Tuning a minibinder against a Timema peptidoglycan-recognition protein

The target, a peptidoglycan-recognition protein from Timema: MEMVRLLVVMLVSLTGRLVADDNCPHIVSRAGWGARPSKEVEYMIIPVQYVVIIHTVTPECTTASKCAARVAGLQAYYMDTLHYIDIGENFLIGGDGRVYEGAGWHRVGAHTKGYNTMALGIALIGNFNDKLPPKVQLEALKKLLECGVKMGELDPDFKLLAHRQLVATESPGMALFLELQNWPEWAEHV

The starting design, a 64-residue minibinder: MRELTESERAFEQFLQAMHEADEILEKYLRDNGSYEAGFRADLDYVRKNLPKRDGPADPDDFPR

Folding the sequences together gives this model.
């Protein structure tokens, strides 16, 4: 709990001087948002070939405090209502521009039936049926993907897919889906 | 036009709990309370008001 408080209030801290890579976004660790431990672990085969973009259909969040609470609430819903082993997505991105570690780079998520072992699921917090995510949220996504390729977590030729291309869902919302089709990594087919 | 499925109703209950918990967190922050206390109150509220379902849900029933 002290780590979560320290992460929220460290505006003028020395941690800003320790930024390692300009292309990698700040990733809030599981400890940083107070995650419960996963019930089980299955590991991804690296490098990952696919990324699936999802929206949460929850209210937007624009502050670190709200976004961390949103992610913790989602984990509780997945684990306590849906009886999943953990939060379903590998990463979540808030309207605060921060990336939140879910299952992470290396653990199999539970986000897209038939594709969990081969794809990272990345959820943008919000509902993007009728509007785009804020620019800061989209830029965090771009930085995360670039970082993943640079670090060898993602194949340099990975395919970006919208959730609705793979399963019967409106996710990630029509507005975001149309935007993703302009991205060079986007693929029409698996 | 269509009645909501059990999964959709559960997700709507979750959303309502999160909306109400947002107000709890904001109140703690506004009243100069600790972020940690507000975060715990928010999460406790969500957990107490989560919909209940028996057994694992089918991922294909997600409303997202």
């Amino acid at each position: 709990m002290e780590m979560v408080r320290l992460l929220v209030v460290m505006l003028v801290s020395l941690t800003g001087r320790l930024v390692a890579d300009d292309n990698c976004p700040h990733i809030v660790s599981r400890a940083g948002w107070g995650a419960r431990p996963s019930k089980e672990v299955e590991y991804m085969i690296i490098p990952v070939q696919y990324v699936v973009i999802i929206h949460t259909v929850t209210p937007e969040c624009t502050t670190a405090s709200k976004c961390a609470a949103r992610v913790a609430g989602l984990q509780a819903y997945y684990m306590d209502t849906l009886h999943y082993i953990d939060i379903g997505e590998n990463f979540l991105i808030g309207g605060d521009g921060r990336v939140y570690e879910g299952a992470g780079w290396h653990r199999v998520g539970a986000h897209t039936k038939g594709y969990n072992t081969m794809a990272l699921g990345i959820a943008l917090i919000g509902n993007f049926n009728d509007k785009l995510p804020p620019k800061v949220q989209l830029e965090a996504l771009k930085k995360l993907l670039e970082c993943g390729v640079k670090m060898g977590e993602l194949d340099p030729d990975f395919k970006l897919l919208a959730h609705r291309q793979l399963v019967a869902t409106e996710s990630p919302g029509m507005a975001l889906f149309l935007e993703l089709q302009n991205w060079p990594e986007w693929a029409e087919h698996v | 036009m269509r009645e909501l499925t059990e999964s959709e109703r559960a997700f709507e209950q979750f959303l309502q709990a999160m909306h109400e918990a947002d107000e709890i967190l904001e109140k703690y922050l506004r009243d100069n309370g600790s972020y940690e206390a507000g975060f715990r109150a928010d999460l406790d509220y969500v957990r107490k008001n989560l919909p209940k379902r028996d057994g694992p849900a089918d991922p294909d029933d997600f409303p997202r």

The site centres on a target helix running from Ser65 to Leu82, with charged Lys66 and Arg70, small Ala69, Ala72 and Gly73, and aromatic Tyr77. The binder lays two helices against it, then trails a long loop past the target's His83, Tyr84 and Lys113. Every structure here is a computer model, and every effect on binding is inferred from those models, never measured. Each mutant carries its substitutions on the running best, which at first is the starting design.

Mutant 1. At first look, Y35H/G55Y is predicted to hurt binding badly. In the starting design, Tyr35 of the binder's second helix rests on the target's Ser65, while Gly55, in the loop, only grazes the target's Leu82 and His83. The mutant has no reliable bound arrangement, so we have no new contacts to read. Histidine may cover Ser65 less well, or the loop may need glycine's flexibility. We keep the starting design.

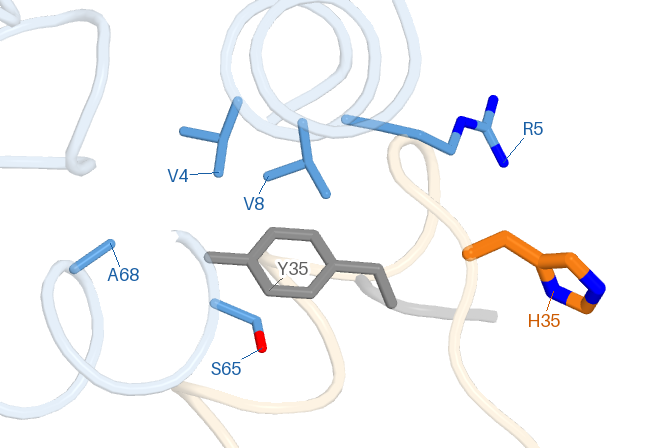
Y35H, overlaid on the earlier pose, near the target's Ser65 and Ala68, with the old side chain gray, the new one orange and target residues blue. Dashes in these pictures mark polar contacts in a single prediction; the text goes by what most predictions agree on, which may be fewer bonds.

Mutant 2. The modelled interaction of V46L/F62L gains strength over the running best. Val46, in the second helix, scarcely reaches the target's Gly73, whereas the longer leucine settles against it. Glycine leaves a bare patch on a helix, which a nonpolar side chain can cover. In the loop, position 62 trades the target's Tyr84 for Leu82, and the binder's Pro59 takes up Tyr84. The binder's Arg47 also gains a salt bridge to Asp80, though its Leu25 and Glu26 stop packing against Lys66. We cannot divide the credit, and both substitutions go forward.

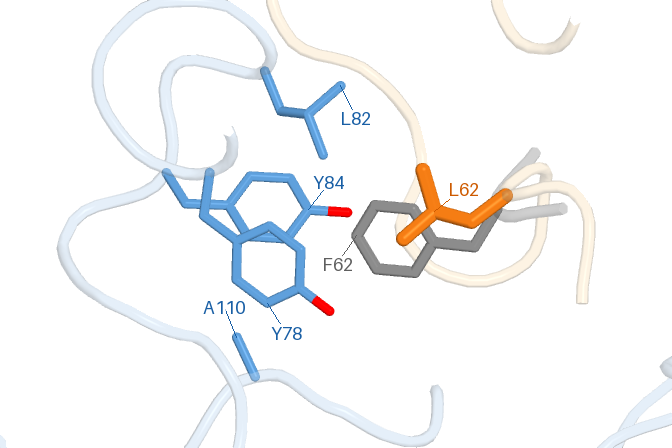
F62L among the target's Tyr78, Leu82, Tyr84 and Ala110.

Mutant 3. D22P/R64Q sharply weakens predicted binding. Asp22, in the first helix, lies against the target's Lys66 and pairs with Arg70. Arg64, the binder's last residue, forms a salt bridge with the target's Glu89 and hydrogen bonds with His55, Tyr78 and Ser171. The mutant removes both charges and puts a proline inside a helix. Any of these could explain why it finds no convincing position on the target, and we set it aside.

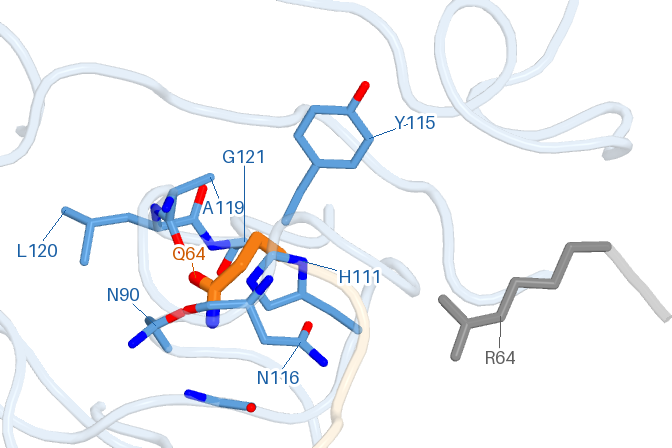
R64Q, overlaid on the earlier pose, with the target's Asn90, His111, Tyr115 and Asn116.

Mutant 4. Next comes M18P/R53H, which is expected to bind far more weakly than the running best. The binder's Met18 lies against the target's Thr58 and Arg70, and its Arg53 rests on Thr81 while bonding to His83 through its backbone. The mutant cannot be placed with confidence. Proline lacks the amide hydrogen a helix needs, so a disrupted first helix is plausible, though His53 may contribute. Neither is kept.

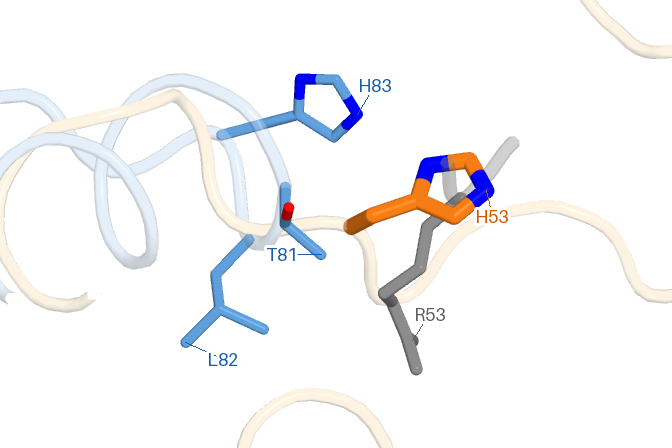
R53H, overlaid on the earlier pose, beside the target's Thr81, Leu82 and His83.

Mutant 5. With E26D/D42F, computed binding rises. At position 26, in the first helix, the shorter acid preserves the salt bridge to the target's Lys66. In the second helix, Asp42 only brushes the target's Ala69, while Phe42 covers both Ala69 and Gly73. A ring probably suits this nonpolar patch better than a carboxylate, although the pair is only tested together. The binder's Met18 trades Thr58 for Gly73, and its Phe39 lets go of Ala68. This becomes the running best.

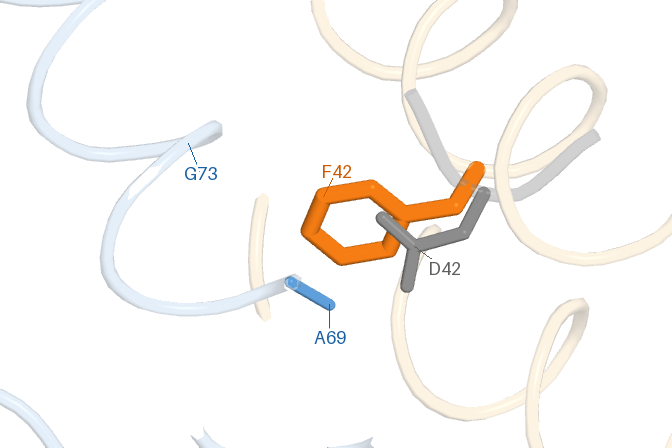
D42F against the target's Ala69 and Gly73.

Mutant 6. On a quick reading of the model, S7D/A10I seems to help binding. Both positions sit early in the first helix, at the fringe of the target's Tyr77. Asp7 holds no lasting contact, Ile10 only skims the target's Tyr77 and Thr81, and the binder's Pro51 stops packing on Thr81. The contacts do not explain the gain, but we carry both substitutions forward.

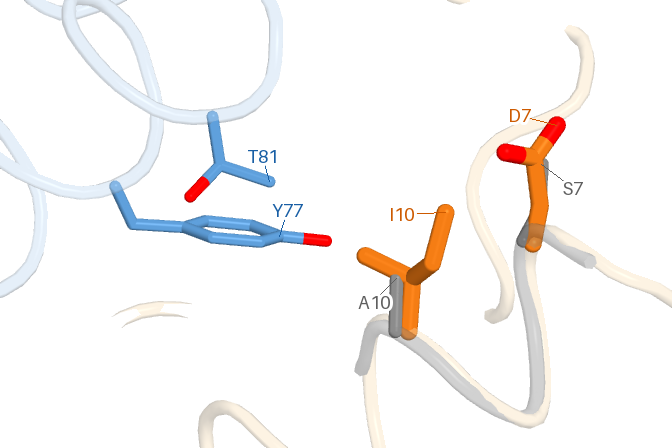
S7D and A10I near the target's Tyr77 and Thr81.

Mutant 7. The predicted interaction of D22A/Y35L loses a great deal of strength against the running best. By now the binder's Tyr35 both rests on the target's Ser65 and hydrogen bonds to its backbone. Leucine has no hydroxyl to offer, and Ala22 cannot pair with the target's Arg70. No trustworthy complex emerges, perhaps because each helix loses a polar anchor at once. The running best stands.

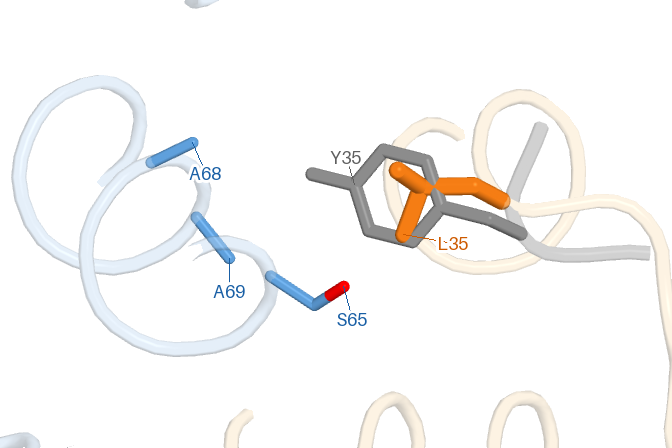
Y35L, overlaid on the earlier pose, by the target's Ser65, Ala68 and Ala69.

Mutant 8. F39L/R53L weakens binding in the model. Phe39, in the second helix, spans the target's Ala69 and Ala72, but leucine reaches only Ala69, and the binder's Tyr35 loses its hydrogen bond to Ser65. Leu53 keeps the contacts arginine makes with the target's Thr81 and His83, as a backbone bond can survive a change of side chain. That points tentatively to the lost ring, and we drop the pair.

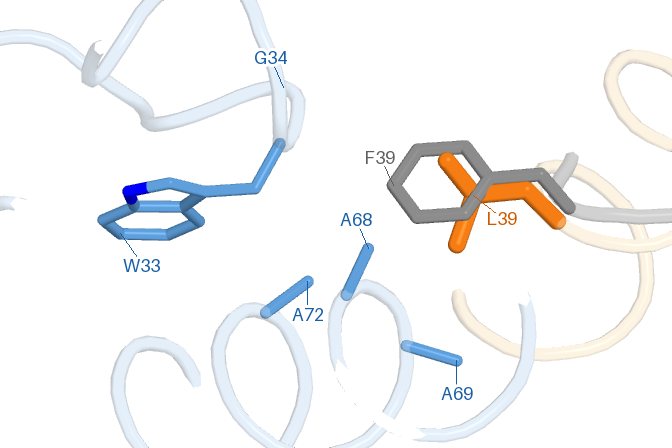
F39L with the target's Trp33, Ala68, Ala69 and Ala72.

Mutant 9. We turn to F11G/L50Y, predicted to bind much more weakly than the running best. Phe11, in the first helix, packs against the target's Val57 and Tyr77, whereas glycine keeps only a faint touch on Tyr77. In the loop, Tyr50 holds the target's Ala76 as leucine does, but exchanges Tyr77 for Asp80. The binder's Phe14 also slips off Gly73. Both substitutions uncover Tyr77, a likely source of the loss, and neither stays.

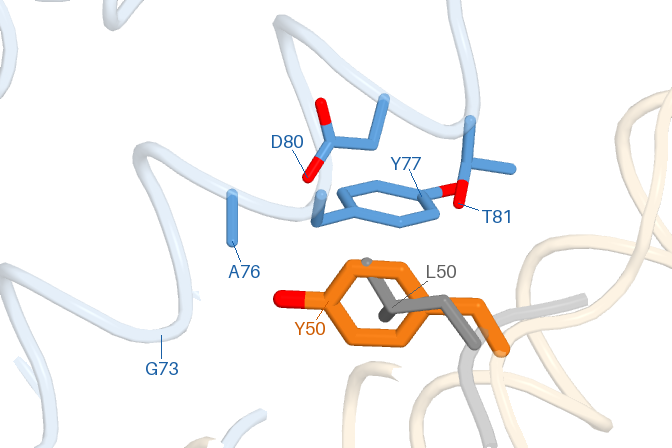
L50Y near the target's Ala76, Tyr77, Asp80 and Thr81.

Mutant 10. Given D22M/F39Y, expected binding drops. Met22 lies against the target's Lys66 and Ala69 but gives up the salt bridge to Arg70. Tyr39 gains hydrogen bonds to the target backbone at Trp33 and Ala68, while its packing shifts from Ala72 to Ala68. The new bonds apparently do not repay the losses. Still, a complex forms without Asp22, so losing that charge need not undo docking. We keep the running best.

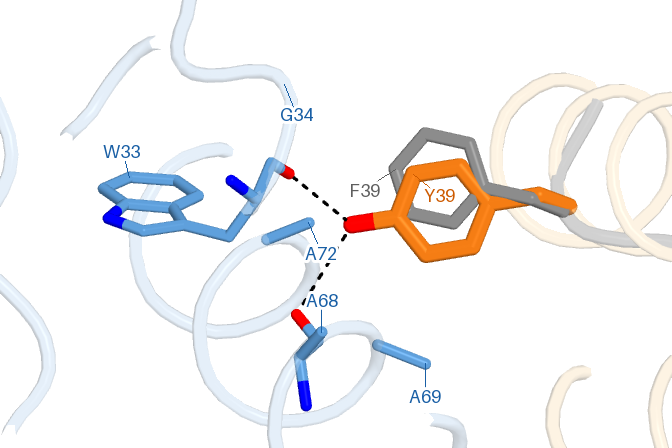
F39Y with the target's Trp33, Ala68, Ala69 and Ala72.

Mutant 11. At a glance, F14L/A57G seems to hurt predicted binding severely. Phe14, in the first helix, stretches across the target's Gly73, Leu74 and Tyr77, while leucine touches Tyr77 alone. In the loop, Gly57 keeps alanine's backbone bonds to the target's Leu82 and Tyr84 but loses the packing on Leu82. The binder's Phe42 leaves Gly73 too. Thinner nonpolar cover is the probable cost, and the mutant is discarded.

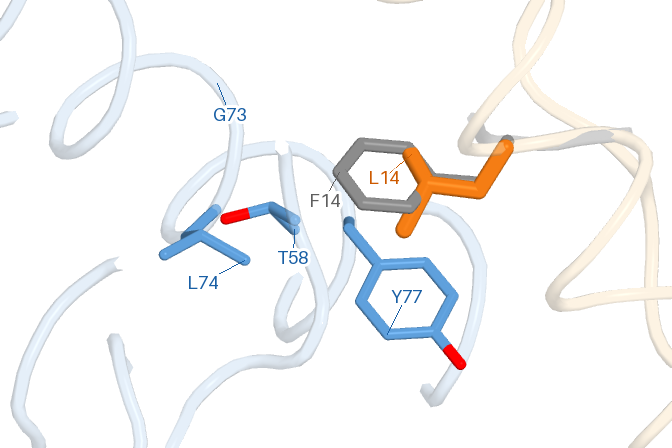
F14L beside the target's Thr58, Gly73, Leu74 and Tyr77.

Mutant 12. The computed interaction of L15F/A57V loses strength against the running best. Phe15, in the first helix, adds the target's Pro59 to leucine's contact with Thr58, and valine at 57 keeps all of alanine's contacts. Further along, however, the binder's Arg53 stops packing on Thr81, and its Arg64 loses a hydrogen bond to the His55 backbone while meeting the target's Val57. The extra bulk may nudge the loop out of place. Neither substitution goes forward.

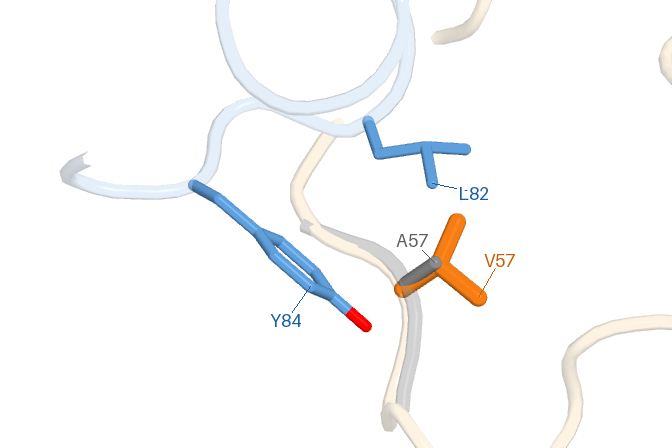
A57V against the target's Leu82 and Tyr84.

Mutant 13. D31N/D60N leaves modelled binding essentially unchanged. Position 31, in the first helix, has no persistent target contact as either residue. In the loop, Asn60 matches Asp60, bonding to the backbone of the target's Lys113 and packing against Lys113 and Val167. Shape and hydrogen bonding appear to matter more here than negative charge. With no gain, the running best remains.

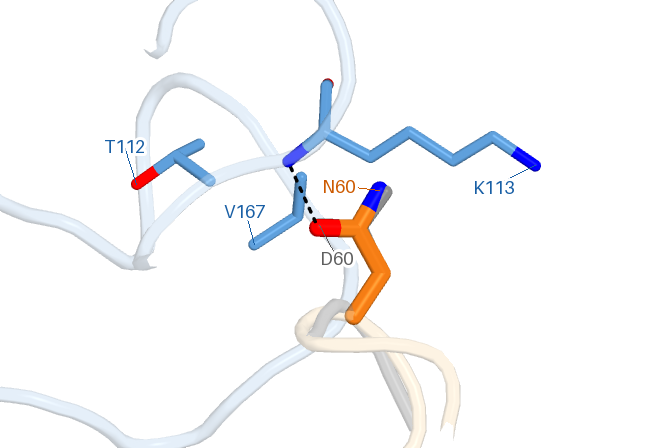
D60N beside the target's Thr112, Lys113 and Val167.

Mutant 14. Now take K52E/D60N, expected to bind about as strongly as the running best. Loop position 52 holds no steady contact before or after its charge is reversed, and Asn60 again preserves the contacts with the target's Lys113 and Val167. We keep neither.

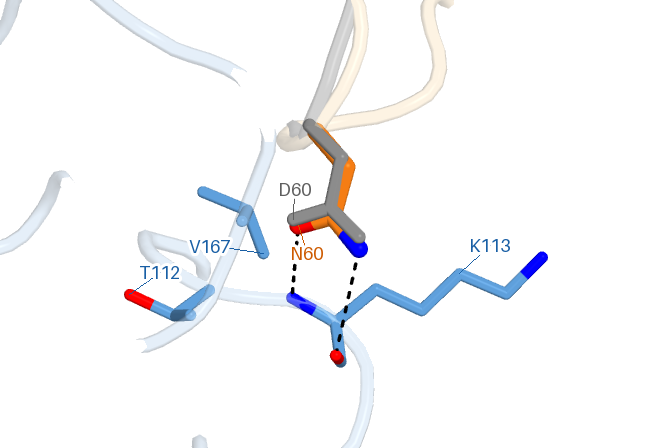
D60N with the target's Thr112, Lys113 and Val167.

Mutant 15. With M18F/D60K, predicted binding falls. Phe18 keeps methionine's contacts with the target's Arg70 and Gly73 and adds Pro59. Lys60 leaves the target's Lys113 and Val167 for a salt bridge with its Glu42 and a backbone bond to Asn116. The binder's Arg64, meanwhile, loses Ser171 and one bond to His55. A long, positive side chain near Lys113 may displace the tail, though Phe18 could share the blame. The pair is rejected.

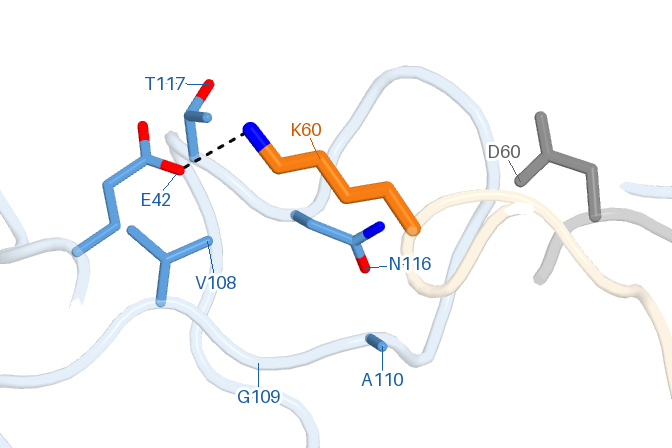
D60K, with the old binder overlaid on the new pose, near the target's Glu42, Ala110 and Asn116.

The overall best is mutant 6, carrying S7D/A10I/E26D/D42F/V46L/F62L. Its interface is modelled with confidence, and it is predicted to bind far better than the start.

Its sequence: MRELTEDERIFEQFLQAMHEADEILDKYLRDNGSYEAGFRAFLDYLRKNLPKRDGPADPDDLPR

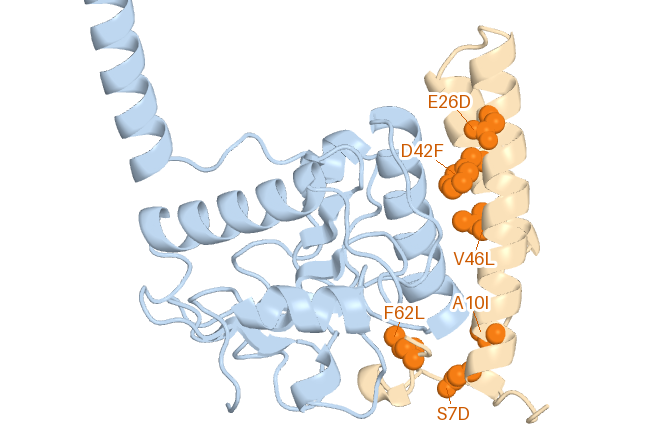
The final complex, with the target pale blue, the binder pale orange and side chains that differ from the start as orange spheres.

So what does this target want? Since substitutions come in pairs, we read patterns more than single causes. The predictions favor broad nonpolar cover of the target helix from Ala69 to Tyr77, supplied by the binder's Phe11, Phe14, Met18, Phe39, Phe42, Leu46 and Leu50. They favor acids at binder positions 22 and 26, facing Arg70 and Lys66, and tyrosine at 35 to hold Ser65. In the binder's loop they favor alanine at 57, aspartate or asparagine at 60, leucine at 62, and Arg64 reaching the target's Glu89. Positions 31 and 52 look tolerant. They disfavor proline within the first helix, smaller replacements for the interface phenylalanines at 11, 14 and 39, lysine at 60, and new contacts bought at the expense of established ones.